# Side-chain variants of a minibinder against a peptidase C39 protein

The target is a peptidase C39 domain-containing protein from Cyanophyceae.

Target sequence: MELAGAGGRWKTIDERKDAAVIQQVSDISCGAACGEMLLLDRGVIISQVLLASLTGIPSDVASLARALNNVDSEKSRSWAGGELIIPGATPTQLIQVLNTTGSWTAVLWEAGAKIGHFVIVDGLDDENNVKIRDPQGEGTKYKMELGEFLKHWNRQGVYLRKS

Starting binder: MDYKNMTLKELRKLLKKNLKKLLKLKMGSKAFKEMIHETSLVIEEIEYKEKNGATPKQKKLAYQAFYKFMKRLGKAYGGGDEETFKKYFN

Backbone model:
């Protein structure tokens, strides 16, 4: 397995491995691993290996959202995947809206990368750093300064729709 | 069902059976969601036992069989292709 330990392409704060982070099983399956984490955060156990079959590896946000909707046992939930656009919203406001839905994914992009990297966002801390679970490598938690996050975030993600 | 008391051979047989059932179920139906959850539990137990007792040969054989079923499932539901699944296992 090739680690995208080239995570040195964005600056992290306090990166530590964490047993609660679900590791991606291959170097291109980060979307499926994030899908498993999104569902597990809400009490639904679905293996990333089965999600990968439904969404593909590498995944895109629309295919991942469709896979989540096809496997999620909670009838009241609906997963969205795509670009988040809220007219007039600042980037911080966009993230705060997404944070009200619980954990969500972001797709981060490095210069020269052939695929984007899916991570879980767990909100902001009191200094406005973005809290991240990263399925790459050993599975880690870290923070990113908001500016650093915004440099790499292509505005795409997977999140729960508001009702 | 209590998957912890099943051997790797029994779990792999069950996995194949469950994947065949999944290919017949309507995507997103209640039955599909229940079966994919149960199959996820089977996969987790296989992974646990492989980490804690499977020989390298047993692990390789399990991946080969699983790869074939995942390729068929992906083609049926449009999620994956052969090149993607080759990268998944290599």
């Amino acid at each position: 397995m090739e680690l995208a330990g080239a995570g040195g392409r964005w600056k992290t704060i306090d990166e530590r491995k964490d047993a609660a982070v679900i590791q991606q099983v291959s170097d291109i399956s980060c979307g499926a691993a994030c899908g498993e984490m999104l569902l597990l955060d809400r009490g639904v156990i679905i293996s990333q290996v089965l999600l990968a079959s439904l969404t593909g590896i590498p995944s895109d946000v629309a295919s991942l959202a469709r896979a989540l909707n096809n496997v999620d046992s909670e009838k009241s939930r609906s997963w969205a995947g795509g670009e988040l656009i809220i007219p007039g919203a600042t980037p911080t406001q966009l993230i705060q809206v997404l944070n009200t839905t619980g954990s969500w994914t972001a797709v981060l992009w490095e210069a020269g990368a052939k695929i984007g990297h899916f991570v879980i966002v767990d909100g902001l801390d009191d200094e406005n750093n973005v809290k991240i679970r990263d399925p790459q490598g050993e599975g880690t938690k870290y923070k990113m300064e908001l500016g650093e996050f915004l440099k790499h975030w292509n505005r795409q993600g997977v999140y729960l729709r508001k009702s | 069902m209590d998957y912890k008391n099943m051997t790797l051979k029994e779990l792999r047989k069950l996995l194949k059976k469950n994947l065949k059932k999944l290919l017949k179920l309507k995507m997103g139906s209640k039955a599909f969601k229940e079966m994919i959850h149960e199959t996820s539990l089977v996969i987790e137990e296989i992974e646990y036992k492989e980490k804690n007792g499977a020989t390298p040969k047993q692990k390789k054989l399990a991946y080969q069989a699983f790869y074939k079923f995942m390729k068929r499932l992906g083609k049926a539901y449009g999620g994956g292709d052969e090149e993607t699944f080759k990268k998944y296992f290599n």

Every structure and binding effect described here comes from computer prediction, and none has been measured.

## 1. Glu44 to Phe

With the starting binder as the reference, mutating Glu44 to Phe in helix 2 is computed to be neutral. The glutamate lies near the target's Glu36, a pairing of like charges. Phenylalanine removes that pairing and rests against the target's Glu36, Ile45 and Ser47, but the binder's Leu41 loses touch with Ile45. The gains and the loss may simply cancel, and the reference keeps Glu44.

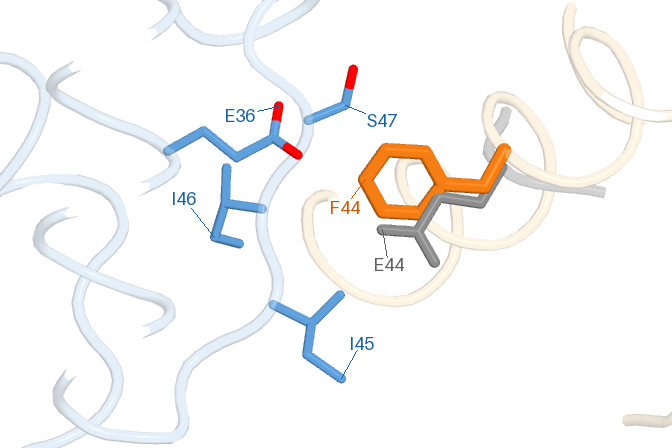
Glu44 to Phe, with the old side chain in gray, the new one in orange, and target residues Glu36, Ile45, Ile46 and Ser47 in blue. Dashes in these pictures mark polar contacts in a single prediction; only those that persist from model to model count as bonds in the text.

## 2. Phe32 to Pro

Phe32 to Pro, also in helix 2, is computed to be strongly unfavorable. The phenylalanine leans on the target's Leu54, whereas the variant cannot be placed reliably on the target. Proline lacks an amide hydrogen and restricts the backbone, so it may disturb the helix as well as remove a hydrophobic contact. Phe32 stays.

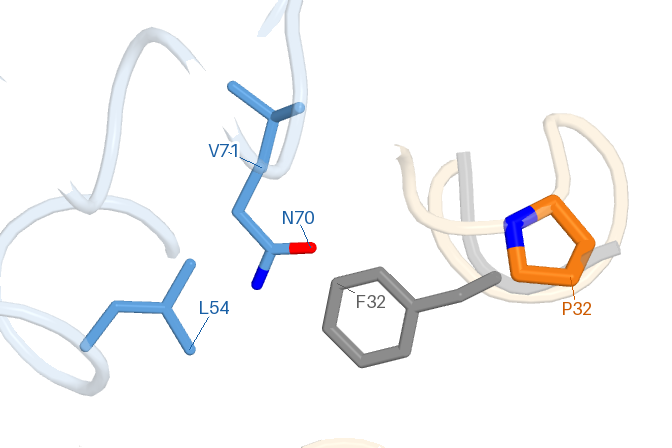
Phe32 to Pro, shown with target residues Leu54, Asn70 and Val71.

## 3. Ser40 to Thr

Changing Ser40 to Thr in helix 2 is computed to be favorable. Either residue sits against the target's Ile45, Ile46 and Ser47 and hydrogen bonds to the Ser47 backbone, so threonine preserves the interaction while adding a methyl group.

The differences appear elsewhere. The binder's Lys33 gains a hydrogen bond to the backbone of target Asn69, and its Phe69 and Leu73 reach target Leu50 and Leu54, respectively. Meanwhile, binder Met27 and Phe32 leave Leu54, and binder His37 loses its hydrogen bond to the Ile45 backbone. The benefit may therefore come from a small resettling of the interface. This variant becomes the reference.

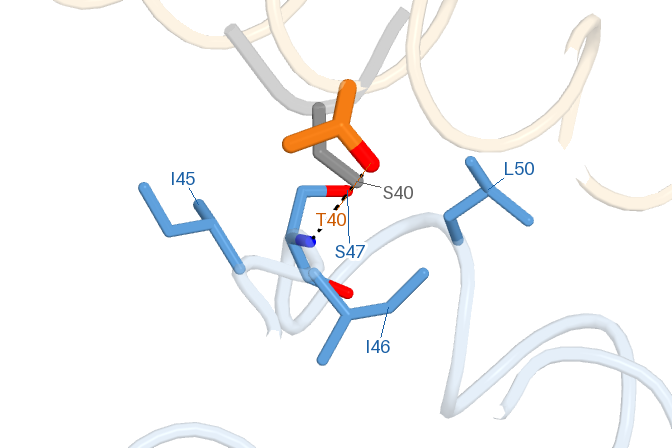
Ser40 to Thr beside target residues Ile45, Ile46, Ser47 and Leu50.

## 4. Ile36 to Ala

Ile36 to Ala, a turn earlier in helix 2, makes no appreciable computed difference. Isoleucine spans the target's Leu50 and Val71, while alanine reaches only Leu50. The binder's His37 now touches target Ile45 and bonds to its backbone again, although binder Lys33 loses its bond to target Asn69 and binder Ile43 leaves Leu50. The larger side chain seems dispensable, perhaps because neighbors compensate. The reference keeps Ile36.

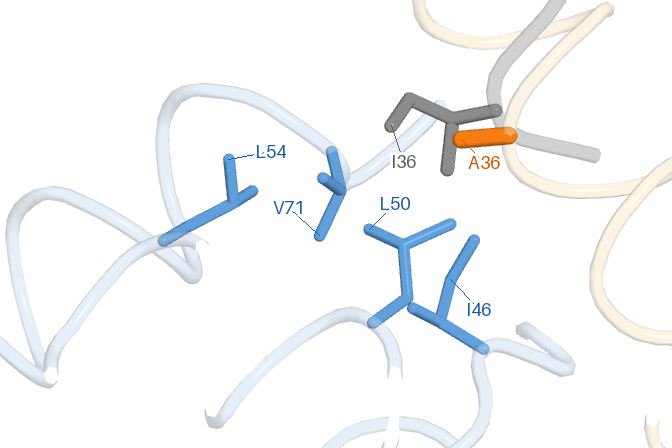
Ile36 to Ala, with target residues Ile46, Leu50, Leu54 and Val71.

## 5. Thr84 to Ser

In helix 4, Thr84 to Ser is computed to be favorable. Both residues touch Ile57 in a target loop and hydrogen bond to its backbone, a role that suits a small hydroxyl side chain. No other contact changes, so the contacts do not explain the gain. Ser84 joins Thr40 in the reference.

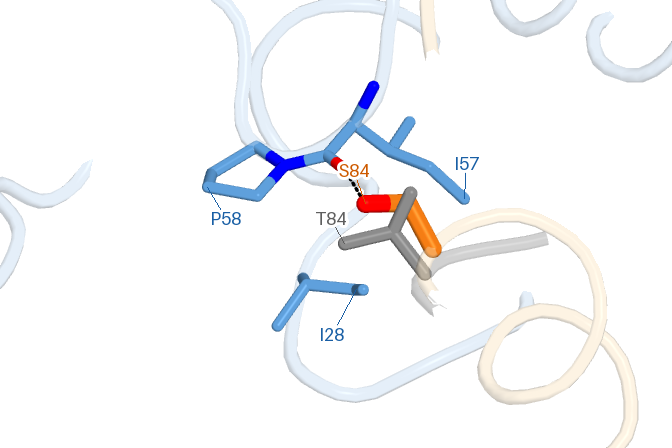
Thr84 to Ser near target residues Ile28, Ile57 and Pro58.

## 6. Ile36 to Trp

The computed effect of Ile36 to Trp is strongly unfavorable. Isoleucine fits against the target's Leu50 and Val71, but with tryptophan no convincing complex emerges. Since alanine is tolerated here, excess bulk is a likelier cause than the loss of isoleucine's own contacts. The mutation is dropped.

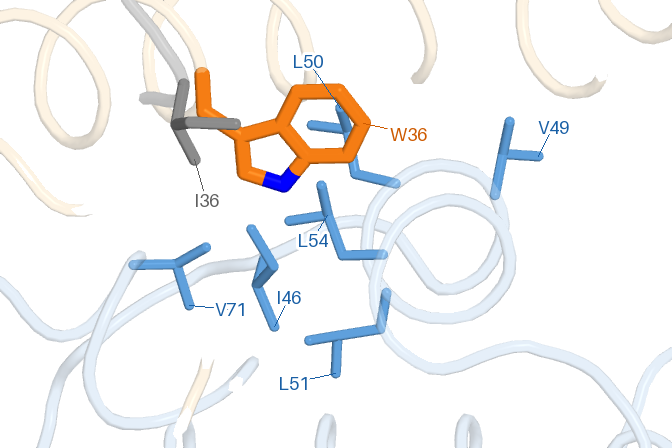
Ile36 to Trp, overlaid on the reference pose, with target residues Ile46, Val49, Leu50, Leu51, Leu54 and Val71.

## 7. Thr40 to Tyr and Tyr88 to Phe

Together, Thr40 to Tyr and Tyr88 to Phe are computed to be strongly unfavorable. In the reference, Thr40 bonds to the backbone of target Ser47, and Tyr88 in helix 4 lies across target Val25, Ser29, Gln48, Val49, Ala52 and Ile57. The variant has no dependable binding arrangement. An aromatic ring may be too large at position 40, or the Tyr88 hydroxyl may matter, and this trial cannot separate the two. Neither mutation is kept.

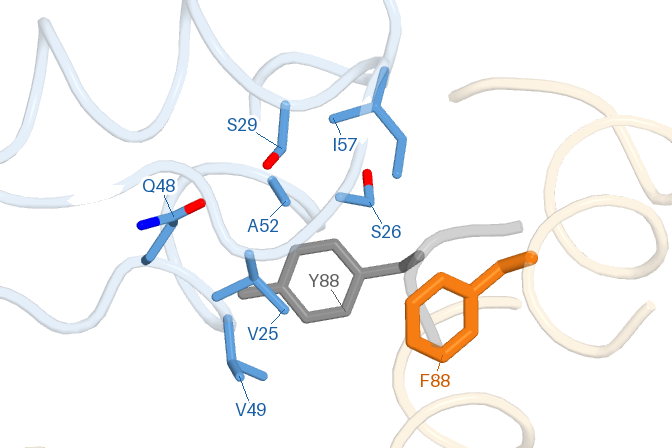
Tyr88 to Phe, overlaid on the reference pose, with target residues Val25, Ser26, Ser29, Gln48, Val49, Ala52 and Ile57.

## 8. Thr39 to Leu and Thr40 to Met

Pairing Thr39 to Leu with Thr40 to Met in helix 2 is computed to be highly unfavorable. Thr39 ordinarily touches target Leu50, and Thr40 sits against target Ile45, Ile46 and Ser47, but the variant's placement is uncertain. As in trial 7, position 40 trades a short hydroxyl side chain for a larger one. That is a plausible shared cause, though Leu39 could also contribute. Both threonines stay.

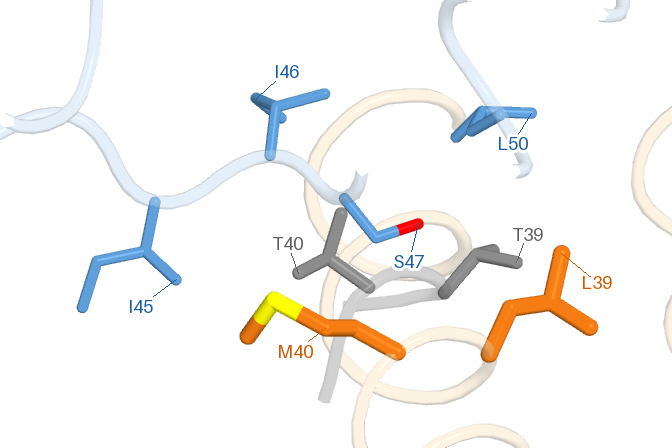
Thr39 to Leu and Thr40 to Met, with target residues Ile45, Ile46, Ser47 and Leu50.

## 9. Ile43 to Gln

Farther along helix 2, Ile43 to Gln is computed to be unfavorable by a wide margin. Isoleucine covers the target's Ser47, Val49 and Leu50, and the glutamine variant finds no reliable position on the target. A polar amide is probably a poor match for this largely hydrophobic patch, where it would shed water with few hydrogen bonds in return. Ile43 is retained.

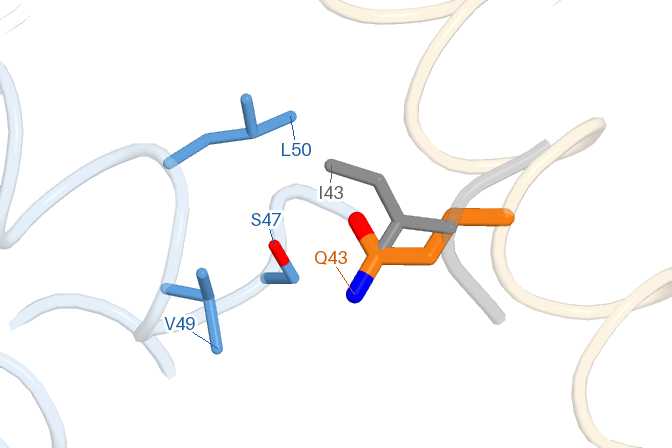
Ile43 to Gln beside target residues Ser47, Val49 and Leu50.

## 10. Phe69 to Ala

Mutating Phe69 to Ala in helix 3 is computed to be strongly unfavorable. The ring rests on target Val49 and Leu50, whereas alanine makes no lasting contact. The losses also spread: binder Ile43, Leu73 and Phe85 part from target Val49, Leu54 and Ile57, respectively. Phe69 thus appears both to cover hydrophobic surface and to help seat its neighbors, and it stays in the reference.

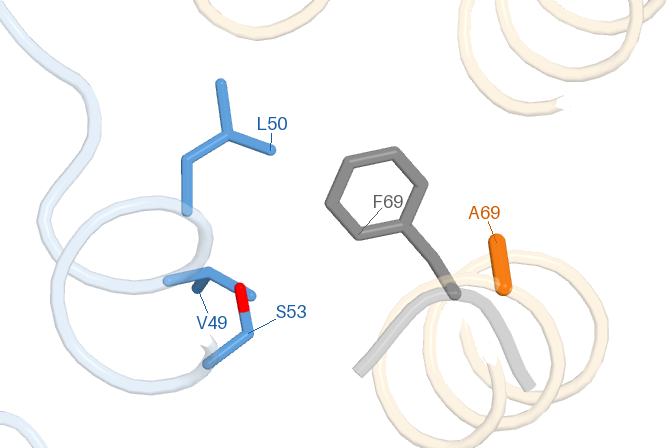
Phe69 to Ala, with target residues Val49, Leu50 and Ser53.

## 11. Ile43 to Arg

For Ile43 to Arg, the computed outcome is highly unfavorable. Isoleucine's fit against target Ser47, Val49 and Leu50 gives way to a complex that cannot be modeled with confidence. Arginine is long and charged, and together with the glutamine result this suggests that the patch needs a compact, nonpolar partner. The reference is unchanged.

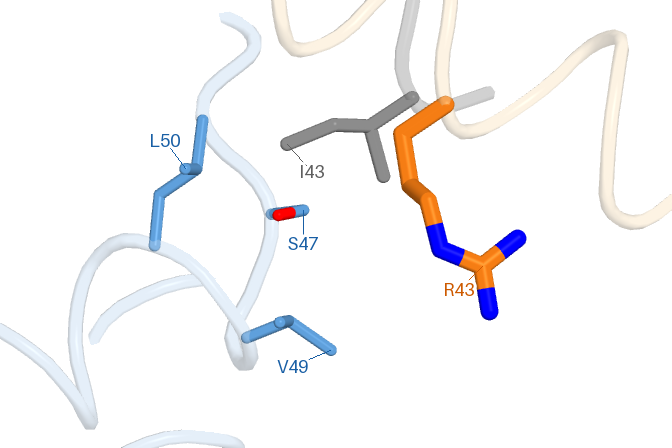
Ile43 to Arg beside target residues Ser47, Val49 and Leu50.

## 12. Gly74 to Leu

Gly74 to Leu, in helix 3, is computed to be strongly unfavorable. Glycine only grazes target Ser53, and leucine finds no stable contact of its own. Binder Phe89 gains a contact with target Val49, but binder Gly79 loses its backbone hydrogen bond to target Gly56, and binder Ser84 loses both its bond and its packing with target Ile57. The added bulk may displace the following loop and helix 4 from this target loop. Gly74 is kept.

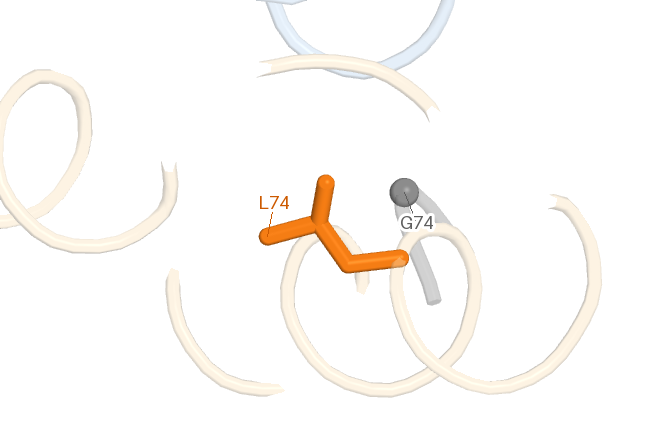
Gly74 to Leu, with the reference binder overlaid on the new pose and no target residue near enough to draw.

## 13. Ile36 to Ala and Thr40 to Ser

The combination of Ile36 to Ala and Thr40 to Ser is computed to be favorable. Ala36 keeps target Leu50 but gives up Val71, and Ser40 retains threonine's contacts, including the bond to the backbone of target Ser47. Binder His37 and Leu41 now meet target Ile45, with His37 also bonding to its backbone. In exchange, binder Lys33 and Gly79 lose their hydrogen bonds to target Asn69 and Gly56, respectively, and binder Ile43 leaves Leu50.

Recall that Ala36 is neutral alongside Thr40, and that Thr40 is preferred to serine alongside Ile36, although both comparisons precede Ser84. Positions 36 and 40 lie a helical turn apart and seem to be coupled, with the smaller pair perhaps letting helix 2 settle toward Ile45. Both mutations enter the reference.

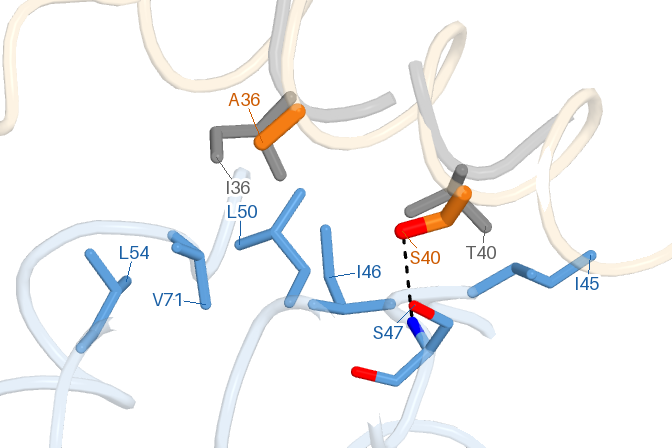
Ile36 to Ala and Thr40 to Ser, with target residues Ile45, Ile46, Ser47, Leu50, Leu54 and Val71.

## 14. Gly80 to Leu

In the loop between helices 3 and 4, Gly80 to Leu is computed to be highly unfavorable. Glycine brushes target Thr55 and Gly56, and leucine makes similarly faint contact with Ser53 and Gly56. Binder Met27, Phe66 and Met70 pick up target Leu54, Val49 and Ser53, respectively, while binder Ala36, Phe69 and Phe85 lose target Leu50, Val49 and Ser53. This exchange does not clearly explain so large a penalty, though the loop may rely on glycine's backbone freedom. Gly80 stays.

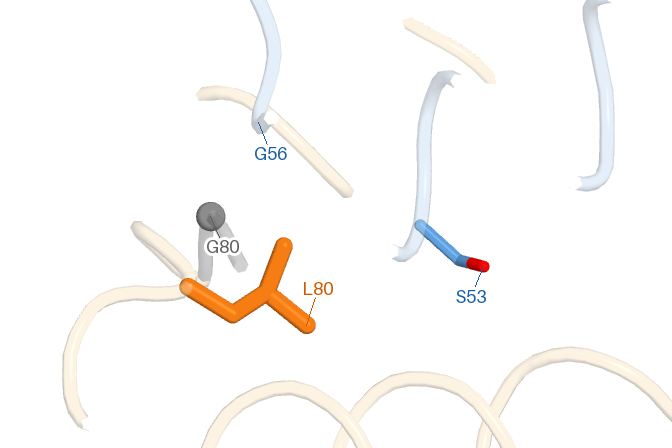
Gly80 to Leu near target residues Ser53 and Gly56.

## 15. Gly79 to Thr and Gly80 to Leu

Gly79 to Thr together with Gly80 to Leu is computed to be about level with the reference. Gly79 only skims the target from Ser53 to Gly56, whereas threonine hydrogen bonds to the Ser53 backbone and rests against Thr55. Leu80 makes no persistent contact. Binder Met27 gains target Leu54 and binder Tyr88 gains target Ser26, while binder Ala36 and Thr39 leave target Leu50 and binder Ser40 leaves target Ile45.

Comparison with trial 14 suggests that Thr79 offsets the cost of Leu80, possibly by anchoring the loop in a new way. With no net gain, neither mutation is carried forward.

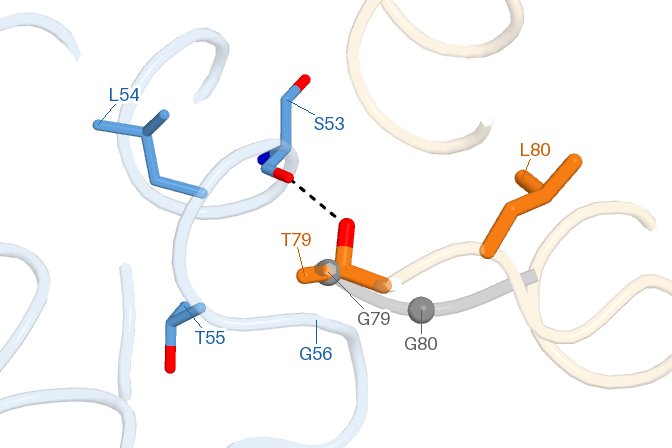
Gly79 to Thr and Gly80 to Leu, with target residues Ser53, Leu54, Thr55 and Gly56.

## 16. Met27 to Gln

Met27 to Gln, in the loop before helix 2, is computed to be strongly unfavorable. Both side chains touch target Asn70, and glutamine adds a hydrogen bond to it. However, binder Ser40 loses target Ile45, and binder Phe69 loses target Val49. The new bond must compete with water and may be worth less than the packing lost elsewhere. Met27 remains.

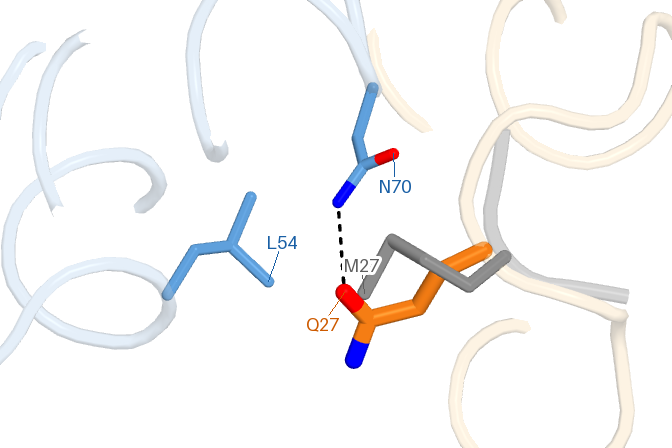
Met27 to Gln, with target residues Leu54 and Asn70.

## What the predictions favor

The best design overall is the reference from trial 13. It differs from the start only by Ile36 to Ala and Thr84 to Ser, since position 40 has returned to serine, yet it is computed to be far more favorable.

Final binder: MDYKNMTLKELRKLLKKNLKKLLKLKMGSKAFKEMAHETSLVIEEIEYKEKNGATPKQKKLAYQAFYKFMKRLGKAYGGGDEESFKKYFN

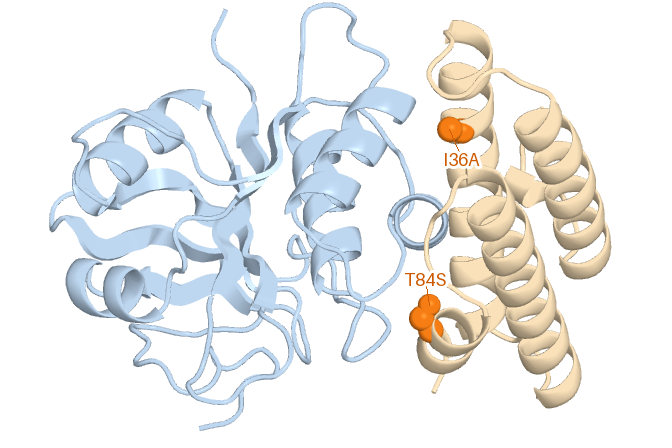
The final complex, with the target in pale blue, the binder in pale orange, and the changed side chains, Ala36 and Ser84, as orange spheres.

The predictions favor hydrophobic cover for the target helix bearing Val49, Leu50, Ser53 and Leu54. The binder's Ile43 and Phe69 have the clearest support, suggesting a branched aliphatic side chain at the first position and a large hydrophobic one at the second. Its Met70, Leu73, Tyr77, Phe85 and Tyr88 extend that surface, although none is mutated alone.

Where the target offers its backbone, small hydroxyl side chains are favored: binder Ser40 against target Ser47, and binder Ser84 against target Ile57. Positions 36 and 40 are best chosen together, with alanine and serine the preferred pair here. Binder Lys33 and His37 add hydrogen bonds to the backbone of target Asp72 and Ile45, and methionine is preferred to glutamine at binder position 27.

On the binder, the predictions argue against proline at 32, tryptophan at 36, polar or charged residues at 43, alanine at 69, and leucine as a lone replacement for Gly74 or Gly80. Large residues at 40 are also suspect, though they appear only alongside other mutations. In general, a new local contact is best judged together with what the rest of the interface gives up to accommodate it.